Client: Which surface of the target does this binder cover?

Consultant: A mostly helical face of a pectinesterase inhibitor from Malvaceae, where nonpolar patches lie among lysines and arginines, beside a loop with exposed backbone.

Client: The target sequence is: MAIKFYTSFSLVFLAAAGTFLLSGQGAEARIFGNGLCRDSDYPMLCGKILKGAEFFTDPKLATGIYIKALIDETNKAKLRAAAFGQDAKVKACVSRYDDAIDNLLKSLNNLKQNDAGSLMSSLSAVVSSYGSCADEFADAGQRNPFAATTKYNSRMASNCLALASQIKS

The starting minibinder, 71 residues long, is: DDSLDEIDRLEDAIEEAFIQLIQAKEDGDKEAVRRLRRILERLTDRYEKELERFLDDDDEDDEDEAAEDDQ

Structure prediction before any mutation:
């Protein structure tokens, strides 16, 4: 039922605890600006999602973690939207979130296959899906009840694209 | 971090209310369905406000300092 969402969120929290166990070395690594998040549009958010940036010097590994975090966040956004009711614009947003999840799953496969072009294309489609949900309300002249969610998801996706762009194949 | 804790609590409350909504629909309890939908709207609205506050704090770290010189 909704058990997966609980365990996924709890696992992310437990991963933070695991990061605590590994924090015996330089907590100051982010100071040098050499972290994978340096070129992202939202470096602080990028670092918070990656939890201990000093452990991820490989852009491919970091991108994989970020895609999984995006899948988790998009599933939660979908749940919130679905609980809101049966309004046509809400249903359209749920469909857009489904499209985003499909493209995030494709992104994981593209990453595994080292297909950088398809990876960037599928991640760009994710960004478009989040924007399309917001556009449904804007086109109707209505308040977007998911405006903060749209902003958060879009910032995460932007950071993910920045990480993916660092992958050398 | 404190804002992330409150966001987490709201996510848990929303999940619980959604589970109850599914049960109410299965039971055919139309009054409970209407009540739970209103609860979910309020929780989601609260969640959006807390998330917006979190995102505004993130923007301030990216801007020039908002701190002003003492007068």

How are changes judged?

Consultant: Every structure and binding outcome here is computed, not measured. Each design is compared with the working design, the best one so far.

Client: Gain, loss or no change from E41V+E48S in the binder?

Consultant: A large predicted loss. Both positions are on helix 2. E41 has no stable contact, but E48 hydrogen-bonds to target A148 and T149. Serine may be too short for that, though the variant cannot be placed reliably.

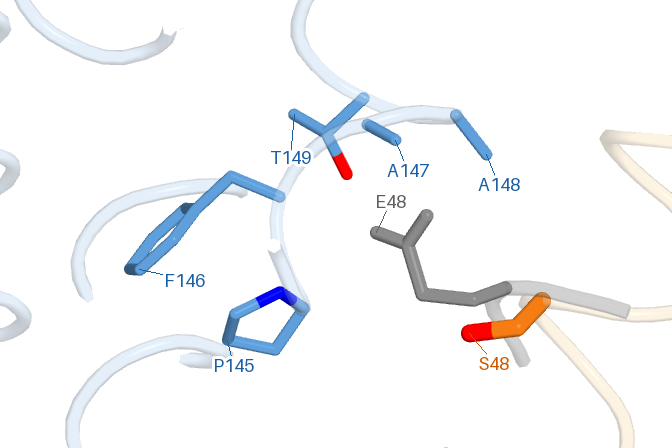
E48S beside target residues P145 to T149, with the old side chain gray, the new one orange and the target's residues blue. Each close-up shows one of several predicted models, with close polar atoms joined by dashes; some don't hold up in repeat predictions, and the text doesn't count them.

Client: What's the verdict on E48Q+D61V?

Consultant: Unfavourable, with much weaker predicted binding and an uncertain pose. Loop residue D61 only grazes target M44, so suspicion falls on E48Q. Glutamine keeps the length, suggesting that the charge matters.

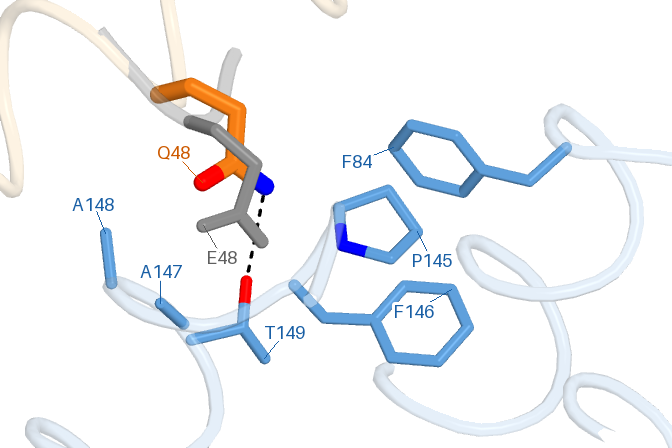
E48Q with target F84 and P145 to T149.

Client: What happens to binding when the binder carries A17I+L40A?

Consultant: It is expected to stay level. Position 17, on helix 1, makes no lasting contact either way. On helix 2, L40A gives up most of its contact with target A83, apparently at little cost.

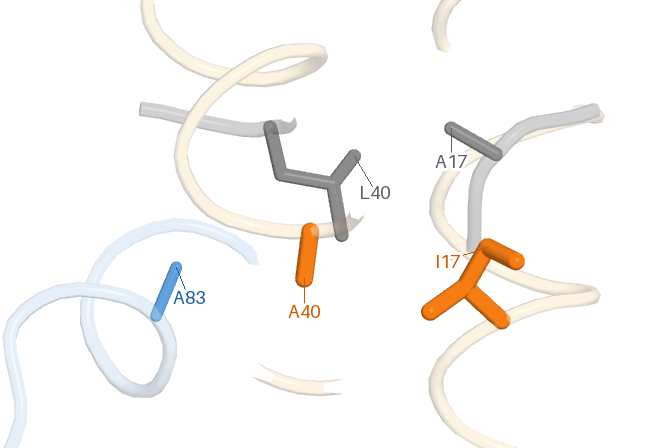
A17I+L40A with target A83.

Client: Is the interaction likely to be reinforced by D56L+D59F?

Consultant: No, it is predicted to be undermined. D56, on helix 2, has no regular partner, while loop residue D59 forms a salt bridge with target R155. Phenylalanine cannot do that, a possible cause, but the new pose is unreliable.

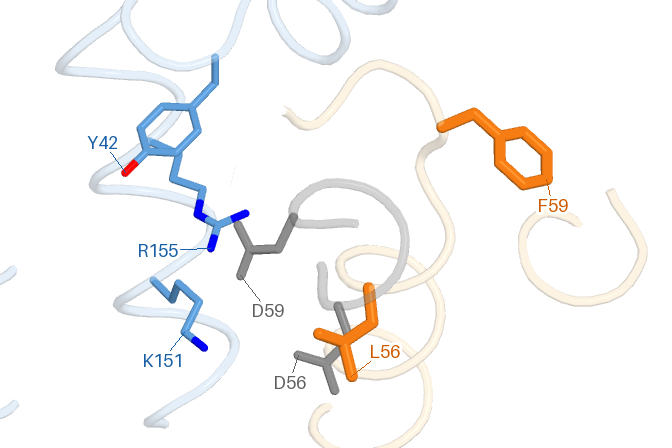
D56L+D59F laid onto the earlier pose, with target Y42, K151 and R155.

Client: Gain, loss or no change from E15R+F18K?

Consultant: A large computed loss, with no dependable pose. On helix 1, E15 only brushes target L79, whereas F18 rests on target L79 and A82. A charged lysine probably suits that nonpolar patch poorly, though E15R may contribute.

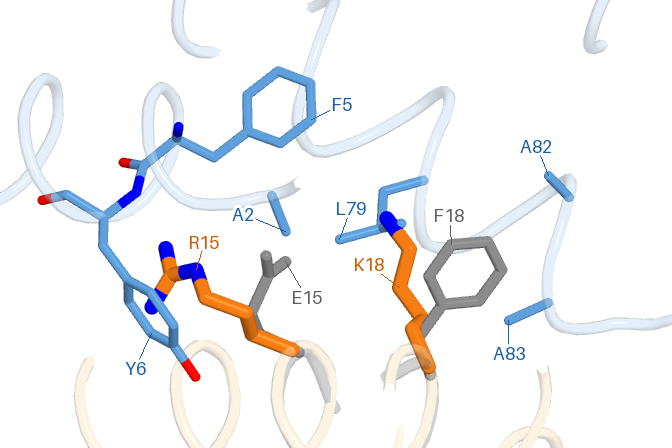
E15R+F18K laid onto the earlier pose, with target residues including L79, A82 and A83.

Client: What's the verdict on F18I+E41R?

Consultant: Favourable: predicted binding improves greatly. I18 keeps target L79 and trades A82 for A83. R41 lies against target F84, where glutamate had no hold, and binder F54 gains target K48. Isoleucine may fit the patch better, and arginine often pairs well with aromatic rings, but their shares cannot be separated. This becomes the working design.

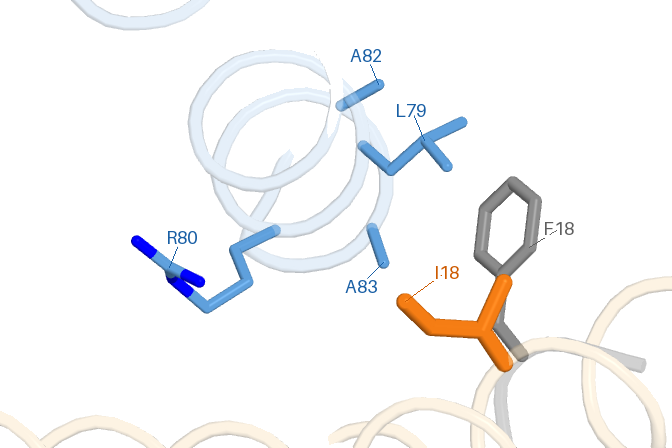
F18I with target L79, R80, A82 and A83.

Client: What happens to binding with I14L+D61G?

Consultant: Modelled binding stays level, so neither mutation is kept. On helix 1, L14 leans on target R80 as isoleucine does, and G61 loses only a faint touch on target M44. Contacts gained elsewhere bring no clear benefit.

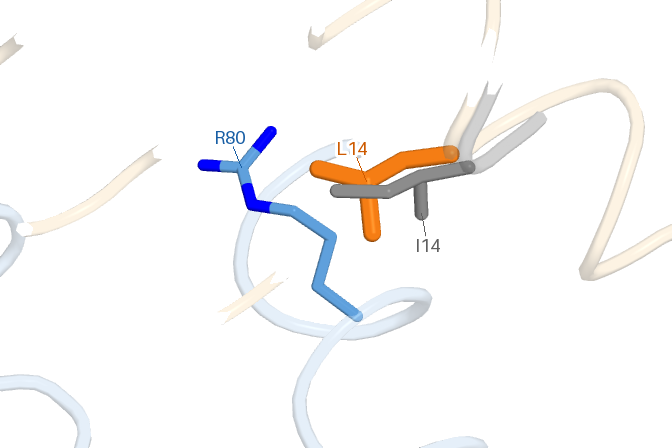
I14L with target R80.

Client: Is the interaction likely to be reinforced by L21H+L55Q?

Consultant: No, the prediction is much weaker binding. On helix 1, H21 loses leucine's contact with target A83. On helix 2, Q55 stays against target K151 and Y152 and adds hydrogen bonds to the target backbone. These may not repay the cost of taking an amide out of water, though either mutation could be responsible.

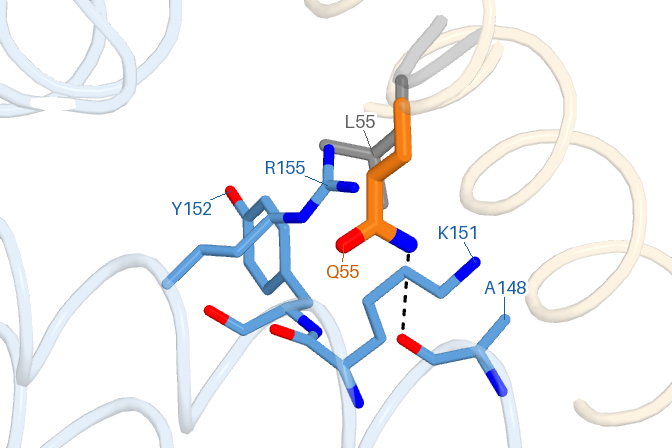
L55Q with target A148, K151, Y152 and R155, the old binder laid onto the new pose.

Client: Gain, loss or no change from F54I+D69I?

Consultant: A predicted loss. F54, on helix 2, reaches target L45 and K48, and isoleucine holds neither. Position 69, on helix 3, stays out of contact, so the missing ring is the likelier cause.

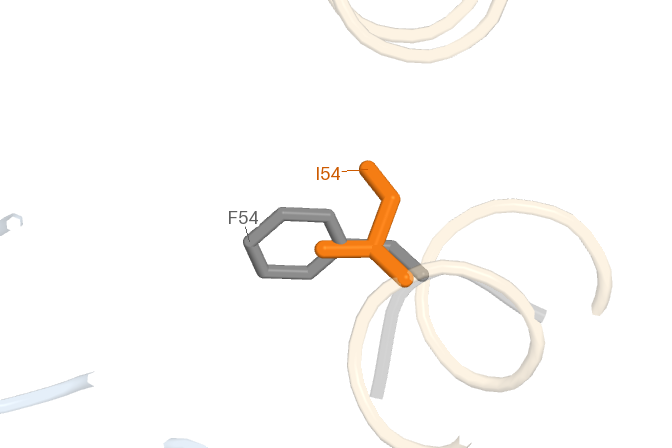
F54I, the old binder laid onto the new pose, with no target residue near enough to draw.

Client: What's the verdict on I14V+L51Y?

Consultant: Unfavourable, with far weaker computed binding. V14 still meets target R80. Y51, on helix 2, keeps leucine's contacts with target A148 and Y152 and adds a hydrogen bond to target E73, while binder L55 loses its backbone bond to target R155. The contacts don't readily explain so large a drop.

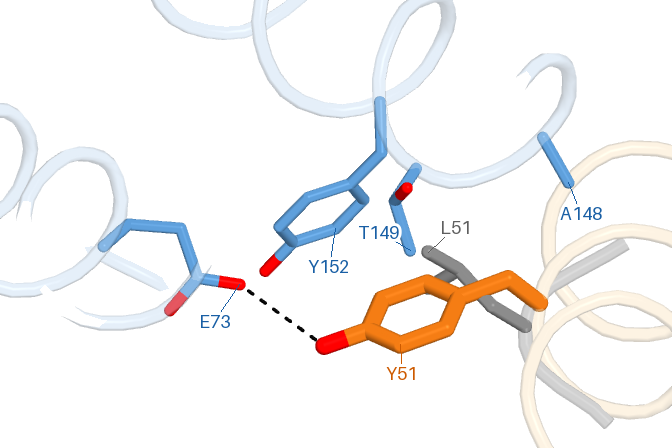
L51Y with target E73, A148, T149 and Y152.

Client: What happens to binding when the binder carries L21H+T44I?

Consultant: It is predicted to improve. H21 again lets go of target A83. On helix 2, threonine touches only target F84, but I44 spans F84 and R80, and binder R41 gains a hydrogen bond to the F84 backbone. The added nonpolar surface plausibly helps, although it isn't tested alone. Both mutations join the working design.

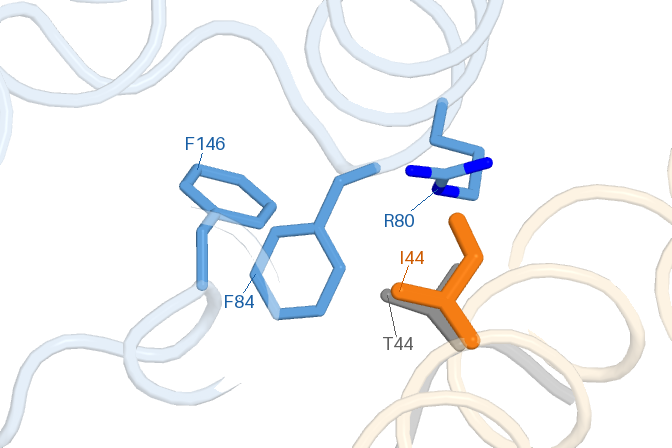
T44I with target R80, F84 and F146, the old binder laid onto the new pose.

Client: Is the interaction likely to be reinforced by E15D+Q71L?

Consultant: No, it is expected to weaken. Neither position 15 nor the binder's last residue has a settled contact before or after, so the contacts offer no explanation.

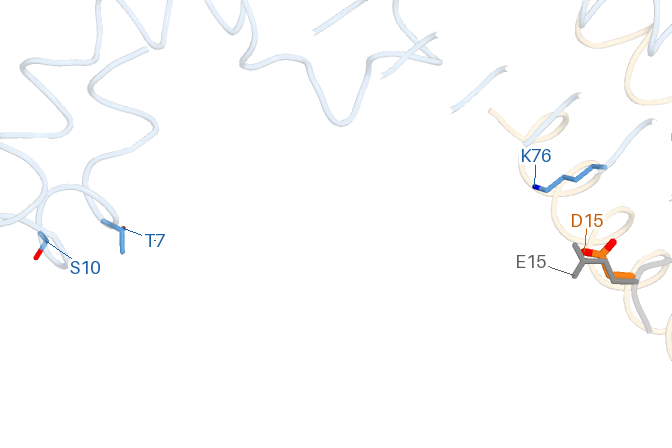
E15D with target T7, S10 and K76.

Client: Gain, loss or no change from E15D+L55Q?

Consultant: A large predicted loss. The binder shifts, D15 gains salt bridges to target K76 and R80, and Q55 again bonds to the target backbone. However, binder E11 loses target K76, and binder I18 and L40 leave target A83. The new polar contacts seem a poor trade.

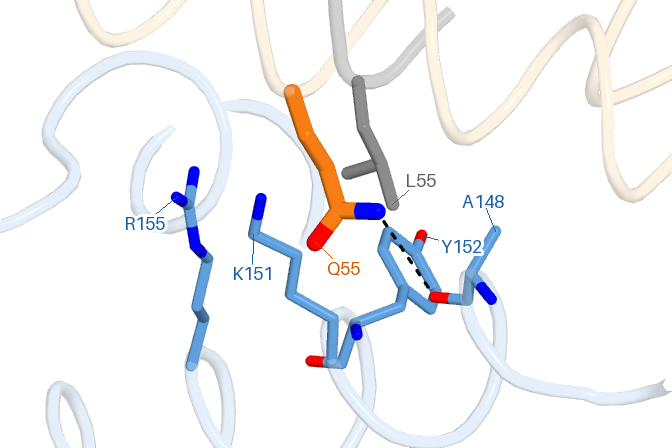
L55Q with target A148, K151, Y152 and R155.

Client: What's the verdict on I14L+E15D?

Consultant: Unfavourable, with weaker modelled binding. L14 keeps target R80, and D15 only skims target K76 and R80. Binder E11 again loses its salt bridge, and I18 and L40 lose target A83. Since I14L appears in a neutral design, E15D is the likelier cause.

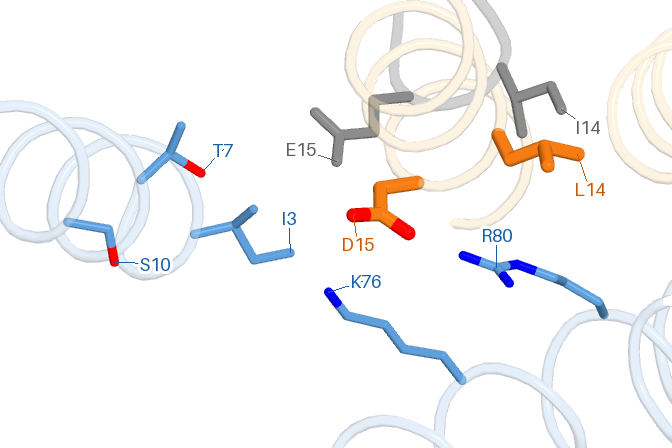
I14L+E15D with target residues including K76 and R80.

Client: What happens to binding with R38S+L55Q?

Consultant: It is predicted to deteriorate sharply. Position 38, on helix 2, is out of contact either way. Q55 makes the same backbone bonds, the binder moves, and its E11 parts from target K76. L55Q now accompanies large losses with three different partners, which implicates the glutamine.

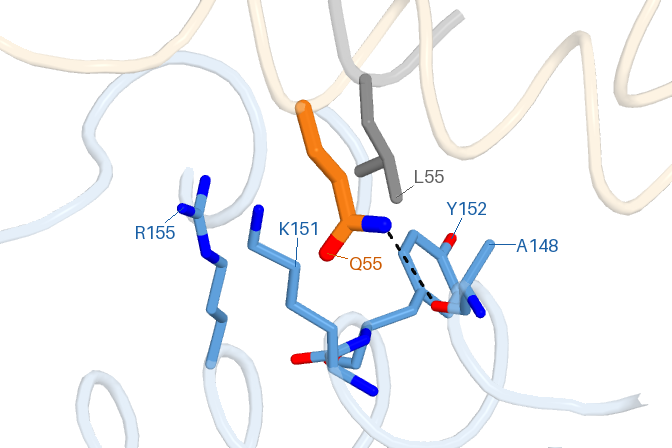
L55Q beside target A148, K151, Y152 and R155.

Client: Is the interaction likely to be reinforced by I22R+D45L?

Consultant: No, the prediction leaves it as is. Position 22, on helix 1, stays out of contact. On helix 2, L45 settles on target F84, which aspartate hardly reaches, but the pose shifts and binder R41 loses its hydrogen bond there. The effects may cancel.

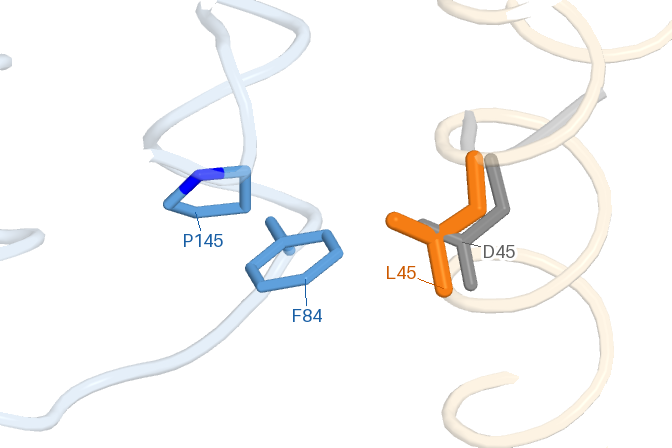
D45L with target F84 and P145.

Client: Gain, loss or no change from E11R+D64E?

Consultant: No predicted change. On helix 1, E11 pairs with target K76 but sits near the like-charged E73. In a shifted pose, R11 pairs with target E73 but sits near R80, so attraction still comes with repulsion. Position 64, on helix 3, remains unengaged.

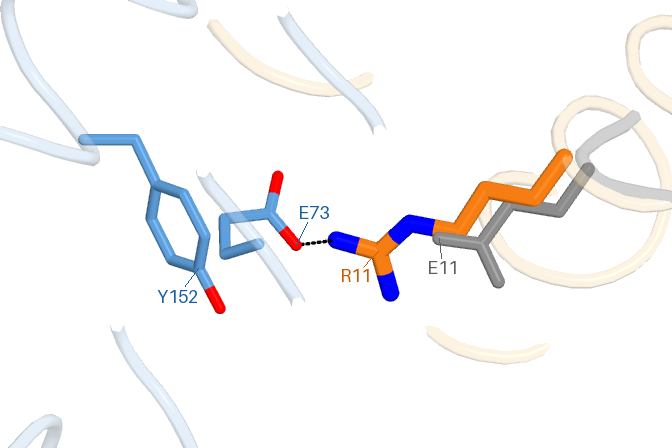
E11R with target E73 and Y152, the old binder laid onto the new pose.

Client: What's the verdict on E11D+E48L?

Consultant: Unfavourable, with much weaker predicted binding. The binder shifts, and D11 bridges to target R80 instead of K76. L48 loses all of glutamate's hydrogen bonds to target A147, A148 and T149 and makes only glancing contact. That probably dominates, since leucine's side chain cannot accept hydrogen bonds.

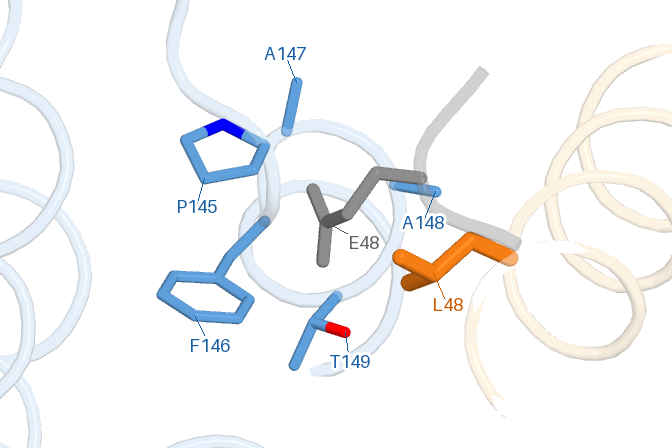
E48L with target P145 to T149.

Client: Which design comes out best overall?

Consultant: The one carrying F18I+L21H+E41R+T44I, with a confidently modelled interface and far better predicted binding than the start. Its sequence is: DDSLDEIDRLEDAIEEAIIQHIQAKEDGDKEAVRRLRRILRRLIDRYEKELERFLDDDDEDDEDEAAEDDQ

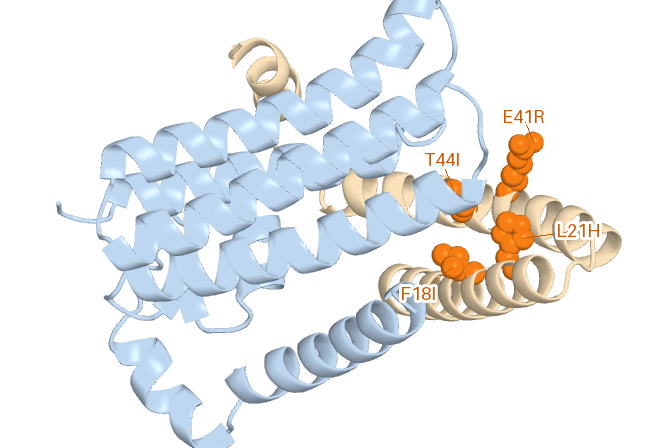
The final complex, target pale blue and binder pale orange, with side chains that differ from the start as orange spheres.

Client: So what does this target want from a binder?

Consultant: The predictions favor a polar anchor with packing on either side, although paired mutations make each assignment an inference. The anchor is binder E48, bonded to the target backbone from A147 to T149. Serine, glutamine and leucine there all accompany large losses.

On one side, target L79, R80, A83 and F84 suit the binder's aliphatic I14, I18 and I44, along with Y47 and the long R41. On the other, the predictions favor binder leucines at 51 and 55 around target Y152, and an aromatic F54 against target K48. Binder positions 11 and 40 seem more tolerant.

They argue against lysine at binder position 18, aspartate at 15, tyrosine at 51, isoleucine at 54, glutamine at 55, and D56L+D59F. Extra hydrogen bonds or salt bridges are no sure sign of better predicted binding here, especially when existing packing is lost.